# Mutating a nanobody against a beta-barrel assembly-enhancing protease

A histidine sits beside a proline in a loop of our target, offering a ring that can both pack and hydrogen-bond. Nearby, helices present a mix of aliphatic and acidic side chains. The target is a beta-barrel assembly-enhancing protease from Methanocorpusculaceae, possibly just one domain of it, and the binder is a nanobody.

Target sequence: MSRKPRVANPSDPVLWCKEAAGLMARGDEKGAVFCYQESIKLRPGIPDVWYNLALLFEKTGESKEALAAHITAGKMFPGDHRFPAERARLLAGSGKYTEAAAAVSEALAIAPHSSVLLANKAGYLIFAGNPNEALQSAELALAIEPGCSLAFLHKAHAQAALGDAAKANDTLQTGLSSVPDDCRLLKLLANLRIRSGEYEEGLASIEKVLLLTPEDAESWSLKGAASAYLGRKEDAISAFEQAMKLDPREKSYRQNRDAVRKG

Starting nanobody: QVQLVESGGGLVQAGGSLRLSCAASGSIFNIVIIGWYRQAPGKERELVAAIIIREDIIYYADSVKGRFTISRDNAKNTVYLQMNSLKPEDTAVYYCAAYDRKLKKDYWGQGTQVTVSS

Every structure here, and every gain or loss, is a computational estimate rather than a measurement. Residues are numbered sequentially along each chain, without an antibody numbering scheme. Mutations are always in the nanobody, and each design is built on and compared with the template, the best sequence so far.

## Design 1: V32Y and I52F

Problem: What do V32Y and I52F do to affinity for the target?

Solution: They reduce predicted affinity. In the template, CDR1's V32 grazes target A143, while CDR2's I52 packs against target E139, L140 and A143. The mutant has no reliable pose. Two aromatic rings may be too bulky against this helix, though either could be responsible.

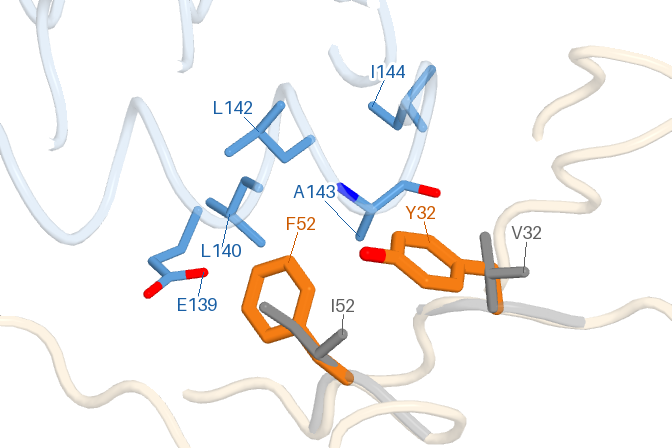
I52F and V32Y overlaid on the template pose near target E139, L140 and A143, with old side chains gray, new ones orange and target residues blue. Here and below, any dashes link polar atoms that lie close in one sampled model; the text follows the consensus of the predictions, so the two can differ.

## Design 2: V32L and D106E

Problem: Were the binder to carry V32L and D106E, how would it fare?

Solution: Likely worse than the template. CDR3's D106 packs against target H113 and hydrogen-bonds to it. Glutamate keeps the charge, and leucine keeps position 32 hydrophobic, yet the complex becomes uncertain. The contacts don't explain why.

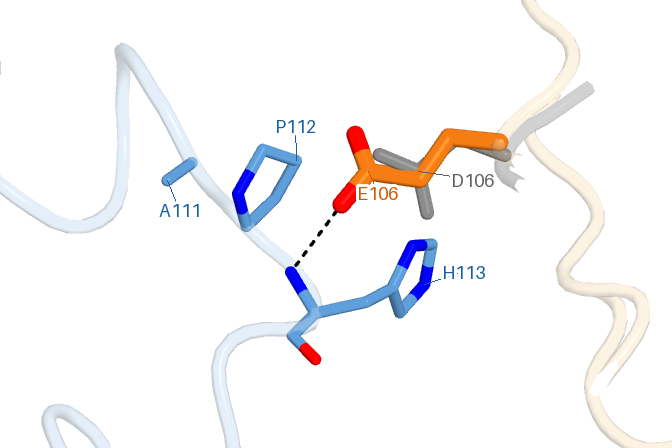
D106E beside target A111, P112 and H113.

## Design 3: I33S, A98P and D106F

Problem: What happens to the interaction with I33S, A98P and D106F?

Solution: It is predicted to loosen, with no clear binding arrangement. CDR1's I33 normally covers target L140, A143 and I144, a hydrophobic patch that serine seems ill suited to. Phenylalanine cannot make D106's hydrogen bond, and proline constrains the CDR3 backbone where A98 brushes target H113.

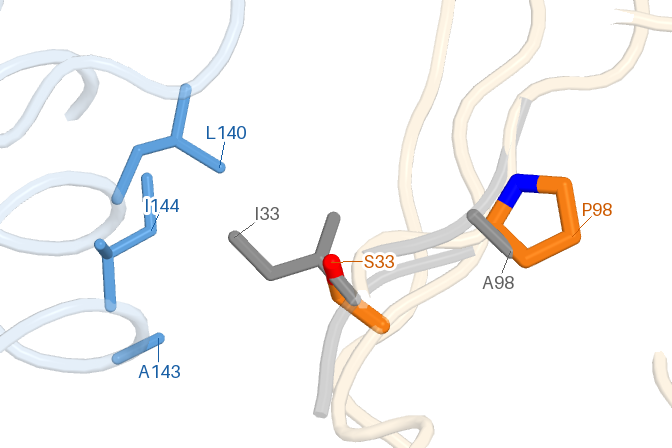
I33S and A98P overlaid on the template pose near target L140, A143 and I144.

## Design 4: V32I, A98T and Y99T

Problem: How do V32I, A98T and Y99T affect affinity?

Solution: Predicted affinity falls, and the nanobody cannot be placed with confidence. Positions 32 and 98 barely reach the target, but CDR3's Y99 lies against target H113 and I144. Threonine is probably too short to span both, although it isn't tested alone.

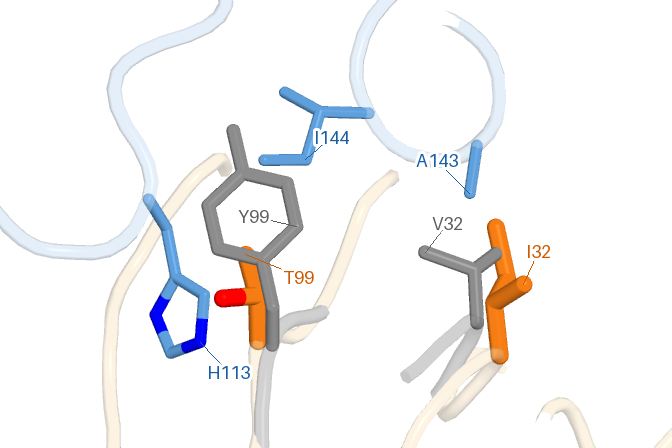
Y99T and V32I overlaid on the template pose near target H113, A143 and I144.

## Design 5: I33L, R54S and Y99L

Problem: How would a binder with I33L, R54S and Y99L compare?

Solution: Likely worse, and its pose is unresolved. CDR2's R54 has no stable contact to lose. The two leucines keep hydrophobic character but change the shapes meeting target I144 and its neighbors, so greasiness alone may not suffice.

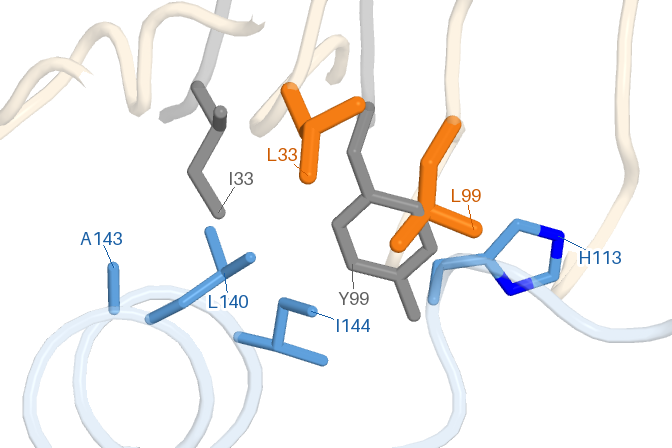
I33L and Y99L near target H113, L140, A143 and I144.

## Design 6: I52Y and A98M

Problem: What do I52Y and A98M do to the interaction?

Solution: They are expected to weaken it, leaving no dependable pose. A ring again replaces the compact isoleucine over target E139, L140 and A143, and a long methionine replaces the alanine near target H113. Crowding at either spot is plausible.

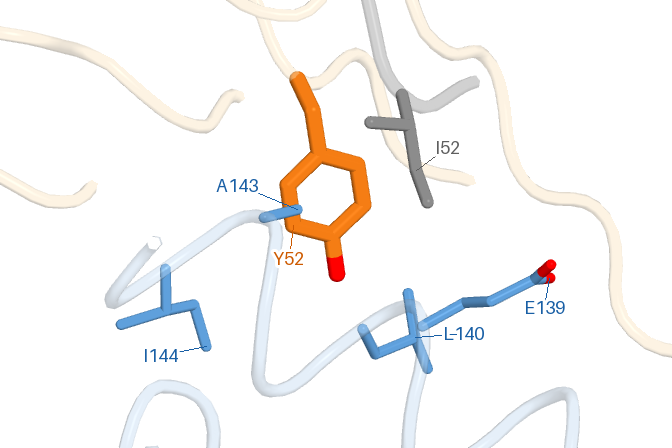
I52Y near target E139, L140, A143 and I144.

## Design 7: A50L, I52G and A97Y

Problem: Where do A50L, I52G and A97Y leave affinity?

Solution: Lower, by prediction, with the docking uncertain. Glycine removes the side chain that packs on the target helix. Neither binder alanine makes a steady target contact, but enlarging them could disturb the nanobody's own packing.

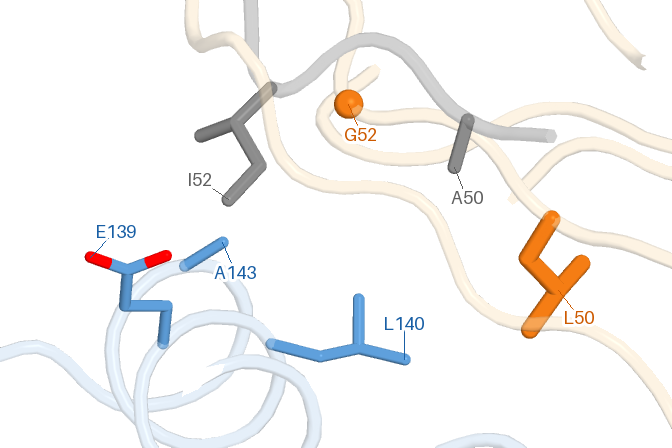
I52G and A50L near target E139, L140 and A143.

## Design 8: I52M, R54Q and Y99I

Problem: Suppose the binder carries I52M, R54Q and Y99I. How does it do?

Solution: Probably worse than the template, and no convincing complex emerges. Methionine swaps a branched side chain for a flexible one over target L140, and isoleucine removes the ring beside target H113. Either may matter more than the mutation at noncontacting R54.

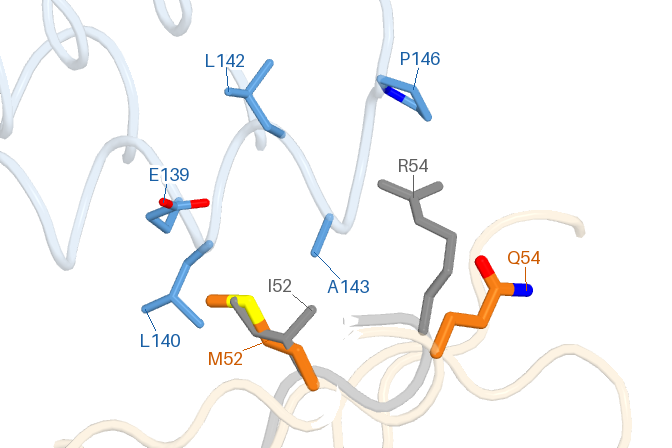
I52M and R54Q overlaid on the template pose near target E139, L140 and A143.

## Design 9: Y59S and Y99I

Problem: How does the interaction respond to Y59S and Y99I?

Solution: It loosens in the model, and the pose is ill defined. CDR2's Y59 rests on target Q136 and hydrogen-bonds to target E139. Serine keeps a hydroxyl but probably lacks the reach, and the Y99 ring disappears at the same time.

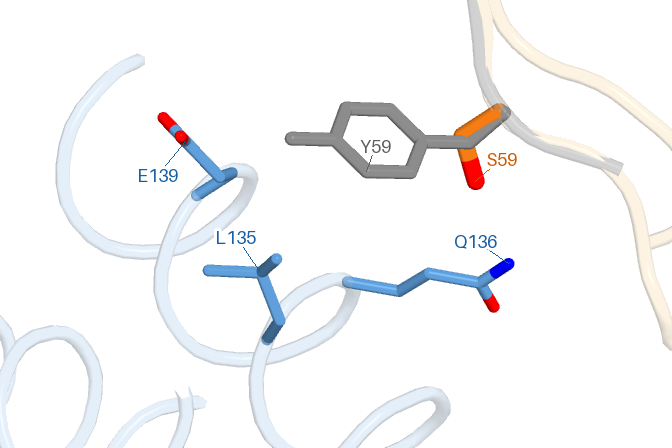
Y59S overlaid on the template pose near target L135, Q136 and E139.

## Design 10: A98I and R101H

Problem: What is the effect of A98I and R101H on affinity?

Solution: A predicted drop, without a trustworthy pose. CDR3's R101 hydrogen-bonds to the backbone of target A143 and lies along target I144 and P146. The shorter histidine may be unable to do both, while isoleucine adds bulk near target H113.

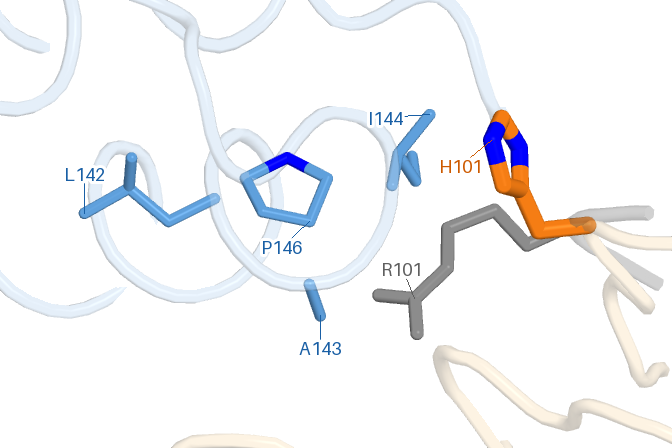
R101H overlaid on the template pose near target A143, I144 and P146.

## Design 11: Y99W and D106A

Problem: How would the binder fare with Y99W and D106A?

Solution: Likely worse, with its position on the target in doubt. Both original residues touch target H113. Tryptophan keeps a ring but enlarges it, and alanine cannot supply the side-chain hydrogen bond, so we can't separate the two effects.

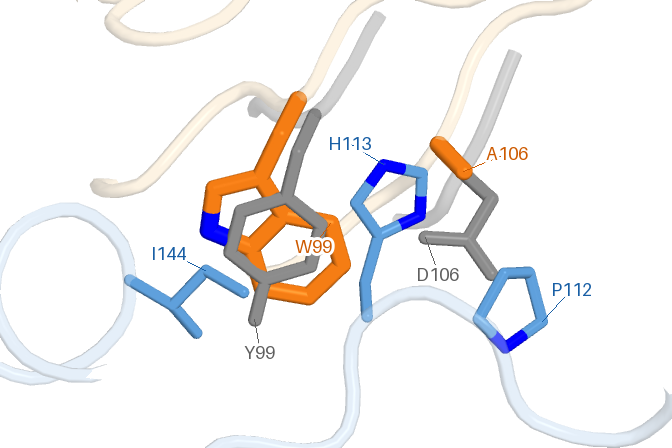
Y99W and D106A near target P112, H113 and I144.

## Design 12: I28L and I57K

Problem: What do I28L and I57K do to the interaction?

Solution: They are predicted to tighten it, and this design becomes the template. CDR2's I57 only skims target E139, whereas K57 forms a salt bridge with it, despite the like charge of target K155 nearby. CDR1's position 28 makes no steady contact either way. The new charge pair is the likeliest explanation, though the mutations arrive together.

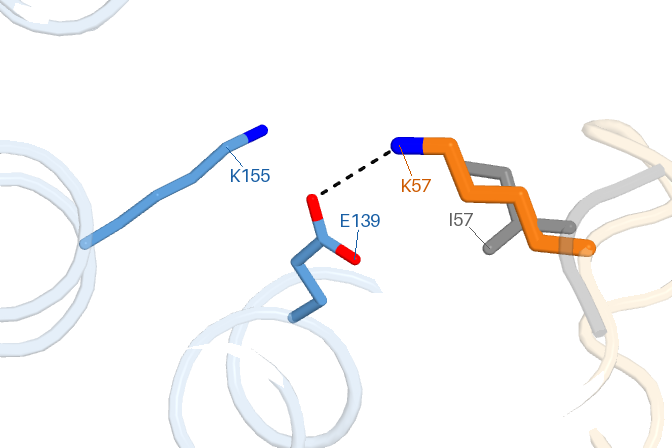
I57K with target E139 and K155.

## Design 13: I33L and K57H

Problem: What do I33L and K57H mean for affinity?

Solution: Computed affinity declines, so the template stays. H57 hardly reaches target E139, and the salt bridge is gone. L33 packs on target L140 instead of A143 and I144.

The shift spreads: binder L47 and Y59 pick up target L140, but binder I52 loses target E139 and L140, and binder R101 loses target I144. The new packing apparently doesn't make up for these losses.

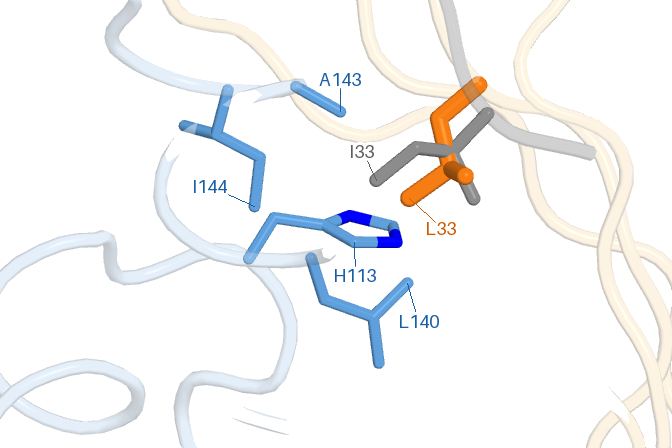
I33L near target H113, L140, A143 and I144.

## Design 14: F29L and D106E

Problem: Were the binder to carry F29L and D106E, how would it compare?

Solution: Likely far better, and both mutations enter the template. Binder E106 keeps the aspartate's packing and hydrogen bond with target H113 and also reaches target P112, plausibly thanks to its extra methylene. CDR1's position 29 has no lasting contact before or after.

D106E also appears in design 2, which fares worse with V32L on the earlier template. Its value may depend on context, and F29L could contribute indirectly.

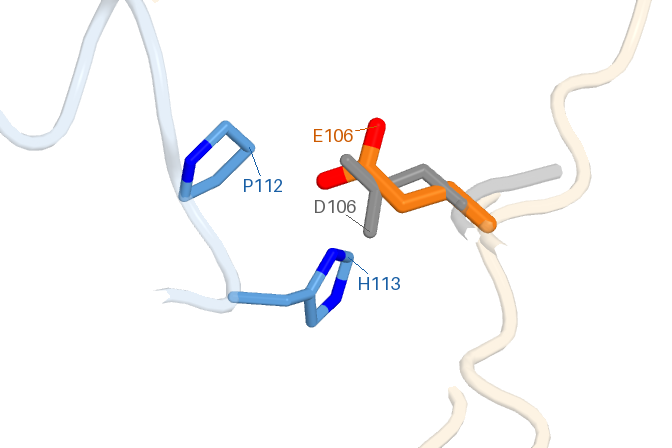
D106E with target P112 and H113.

## Design 15: I52F, R101H and E106H

Problem: What happens to the interaction with I52F, R101H and E106H?

Solution: It is predicted to loosen greatly, and no credible pose remains. Three contacts change together: the aliphatic packing over target L140, the arginine's bond to the target A143 backbone, and the carboxylate at target H113. I52F and R101H each feature in an earlier setback, but never alone.

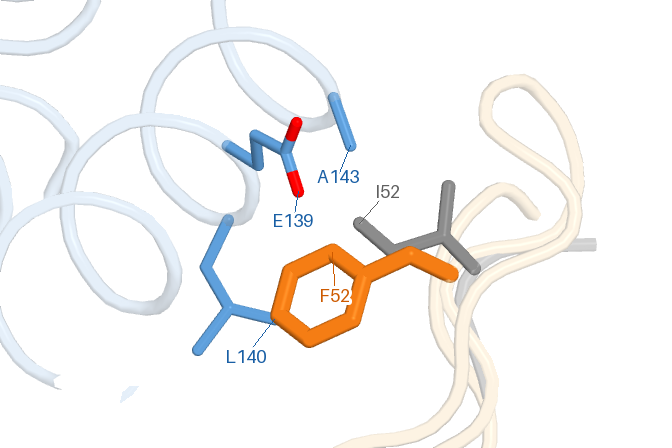
I52F overlaid on the template pose near target E139, L140 and A143.

## Design 16: N30G, I52L and I58T

Problem: How do N30G, I52L and I58T change affinity?

Solution: They raise predicted affinity, and all three are carried forward. L52 packs on target E139, L140 and A143, just as I52 does. Positions 30 in CDR1 and 58 in CDR2 make no steady target contact. Leucine may fit the helix more comfortably, but the contacts alone don't explain the gain.

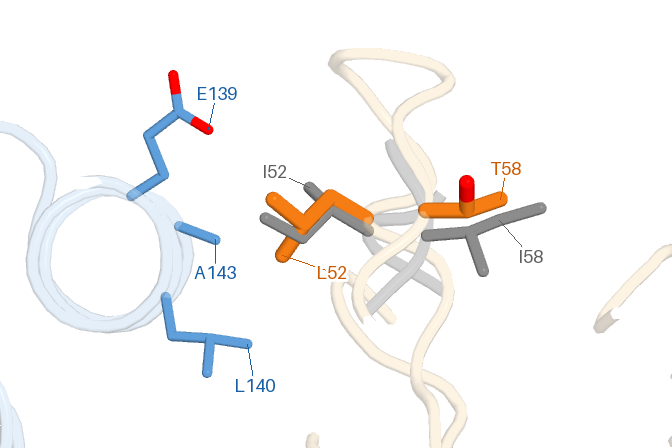
I52L and I58T near target E139, L140 and A143.

## Design 17: L52I and K102L

Problem: How would a binder with L52I and K102L fare?

Solution: Likely far worse, so the template is unchanged. The restored isoleucine keeps target L140 and A143 but loses E139, hinting that leucine suits this background better. However, isoleucine does reach E139 in earlier templates, and K102L removes a CDR3 charge. Although position 102 has no steady target contact, it may share the blame.

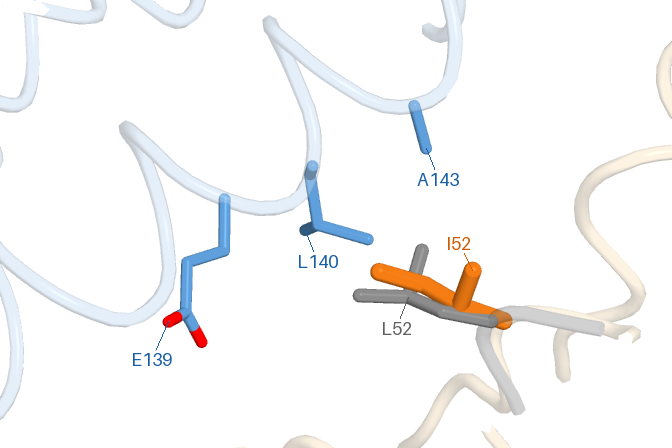
L52I near target E139, L140 and A143.

## The best design

Design 16 comes out on top, with a confidently modelled interface and a far better predicted result than the start. It carries I28L, F29L, N30G, I52L, I57K, I58T and D106E.

Final nanobody: QVQLVESGGGLVQAGGSLRLSCAASGSLLGIVIIGWYRQAPGKERELVAAILIREDKTYYADSVKGRFTISRDNAKNTVYLQMNSLKPEDTAVYYCAAYDRKLKKEYWGQGTQVTVSS

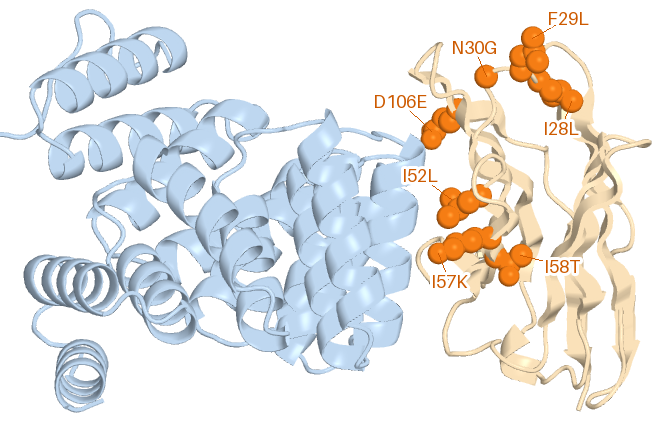
The final complex, with the target pale blue, the binder pale orange and side chains that differ from the start as orange spheres.

## What this target wants

The predictions favor medium-sized, branched aliphatic side chains against target L140, A143 and I144: isoleucine at binder position 33 and leucine at 52. Beside them, they favor lysine at 57 to pair with target E139, and tyrosine at 59 to pack on target Q136.

In CDR3, the favored residues are Y99 across target H113 and I144, R101 reaching the target A143 backbone, and an acid at 106, glutamate in the best design, to hydrogen-bond with target H113. The framework contributes too. Binder Y37 and W108 pack on target P112, R45 hydrogen-bonds to the target A109 backbone, and the Y60 backbone bonds to target Q136. Binder E44 and D62 remain close to like charges, target E106 and E133, and neither is tested.

The predictions discourage rings, glycine or methionine at 52, replacing I33, Y59, Y99 or R101, enlarging positions 32 and 98, and giving up the charges at 57 and 106. Every design changes several residues at once, so these preferences remain inferences from combinations.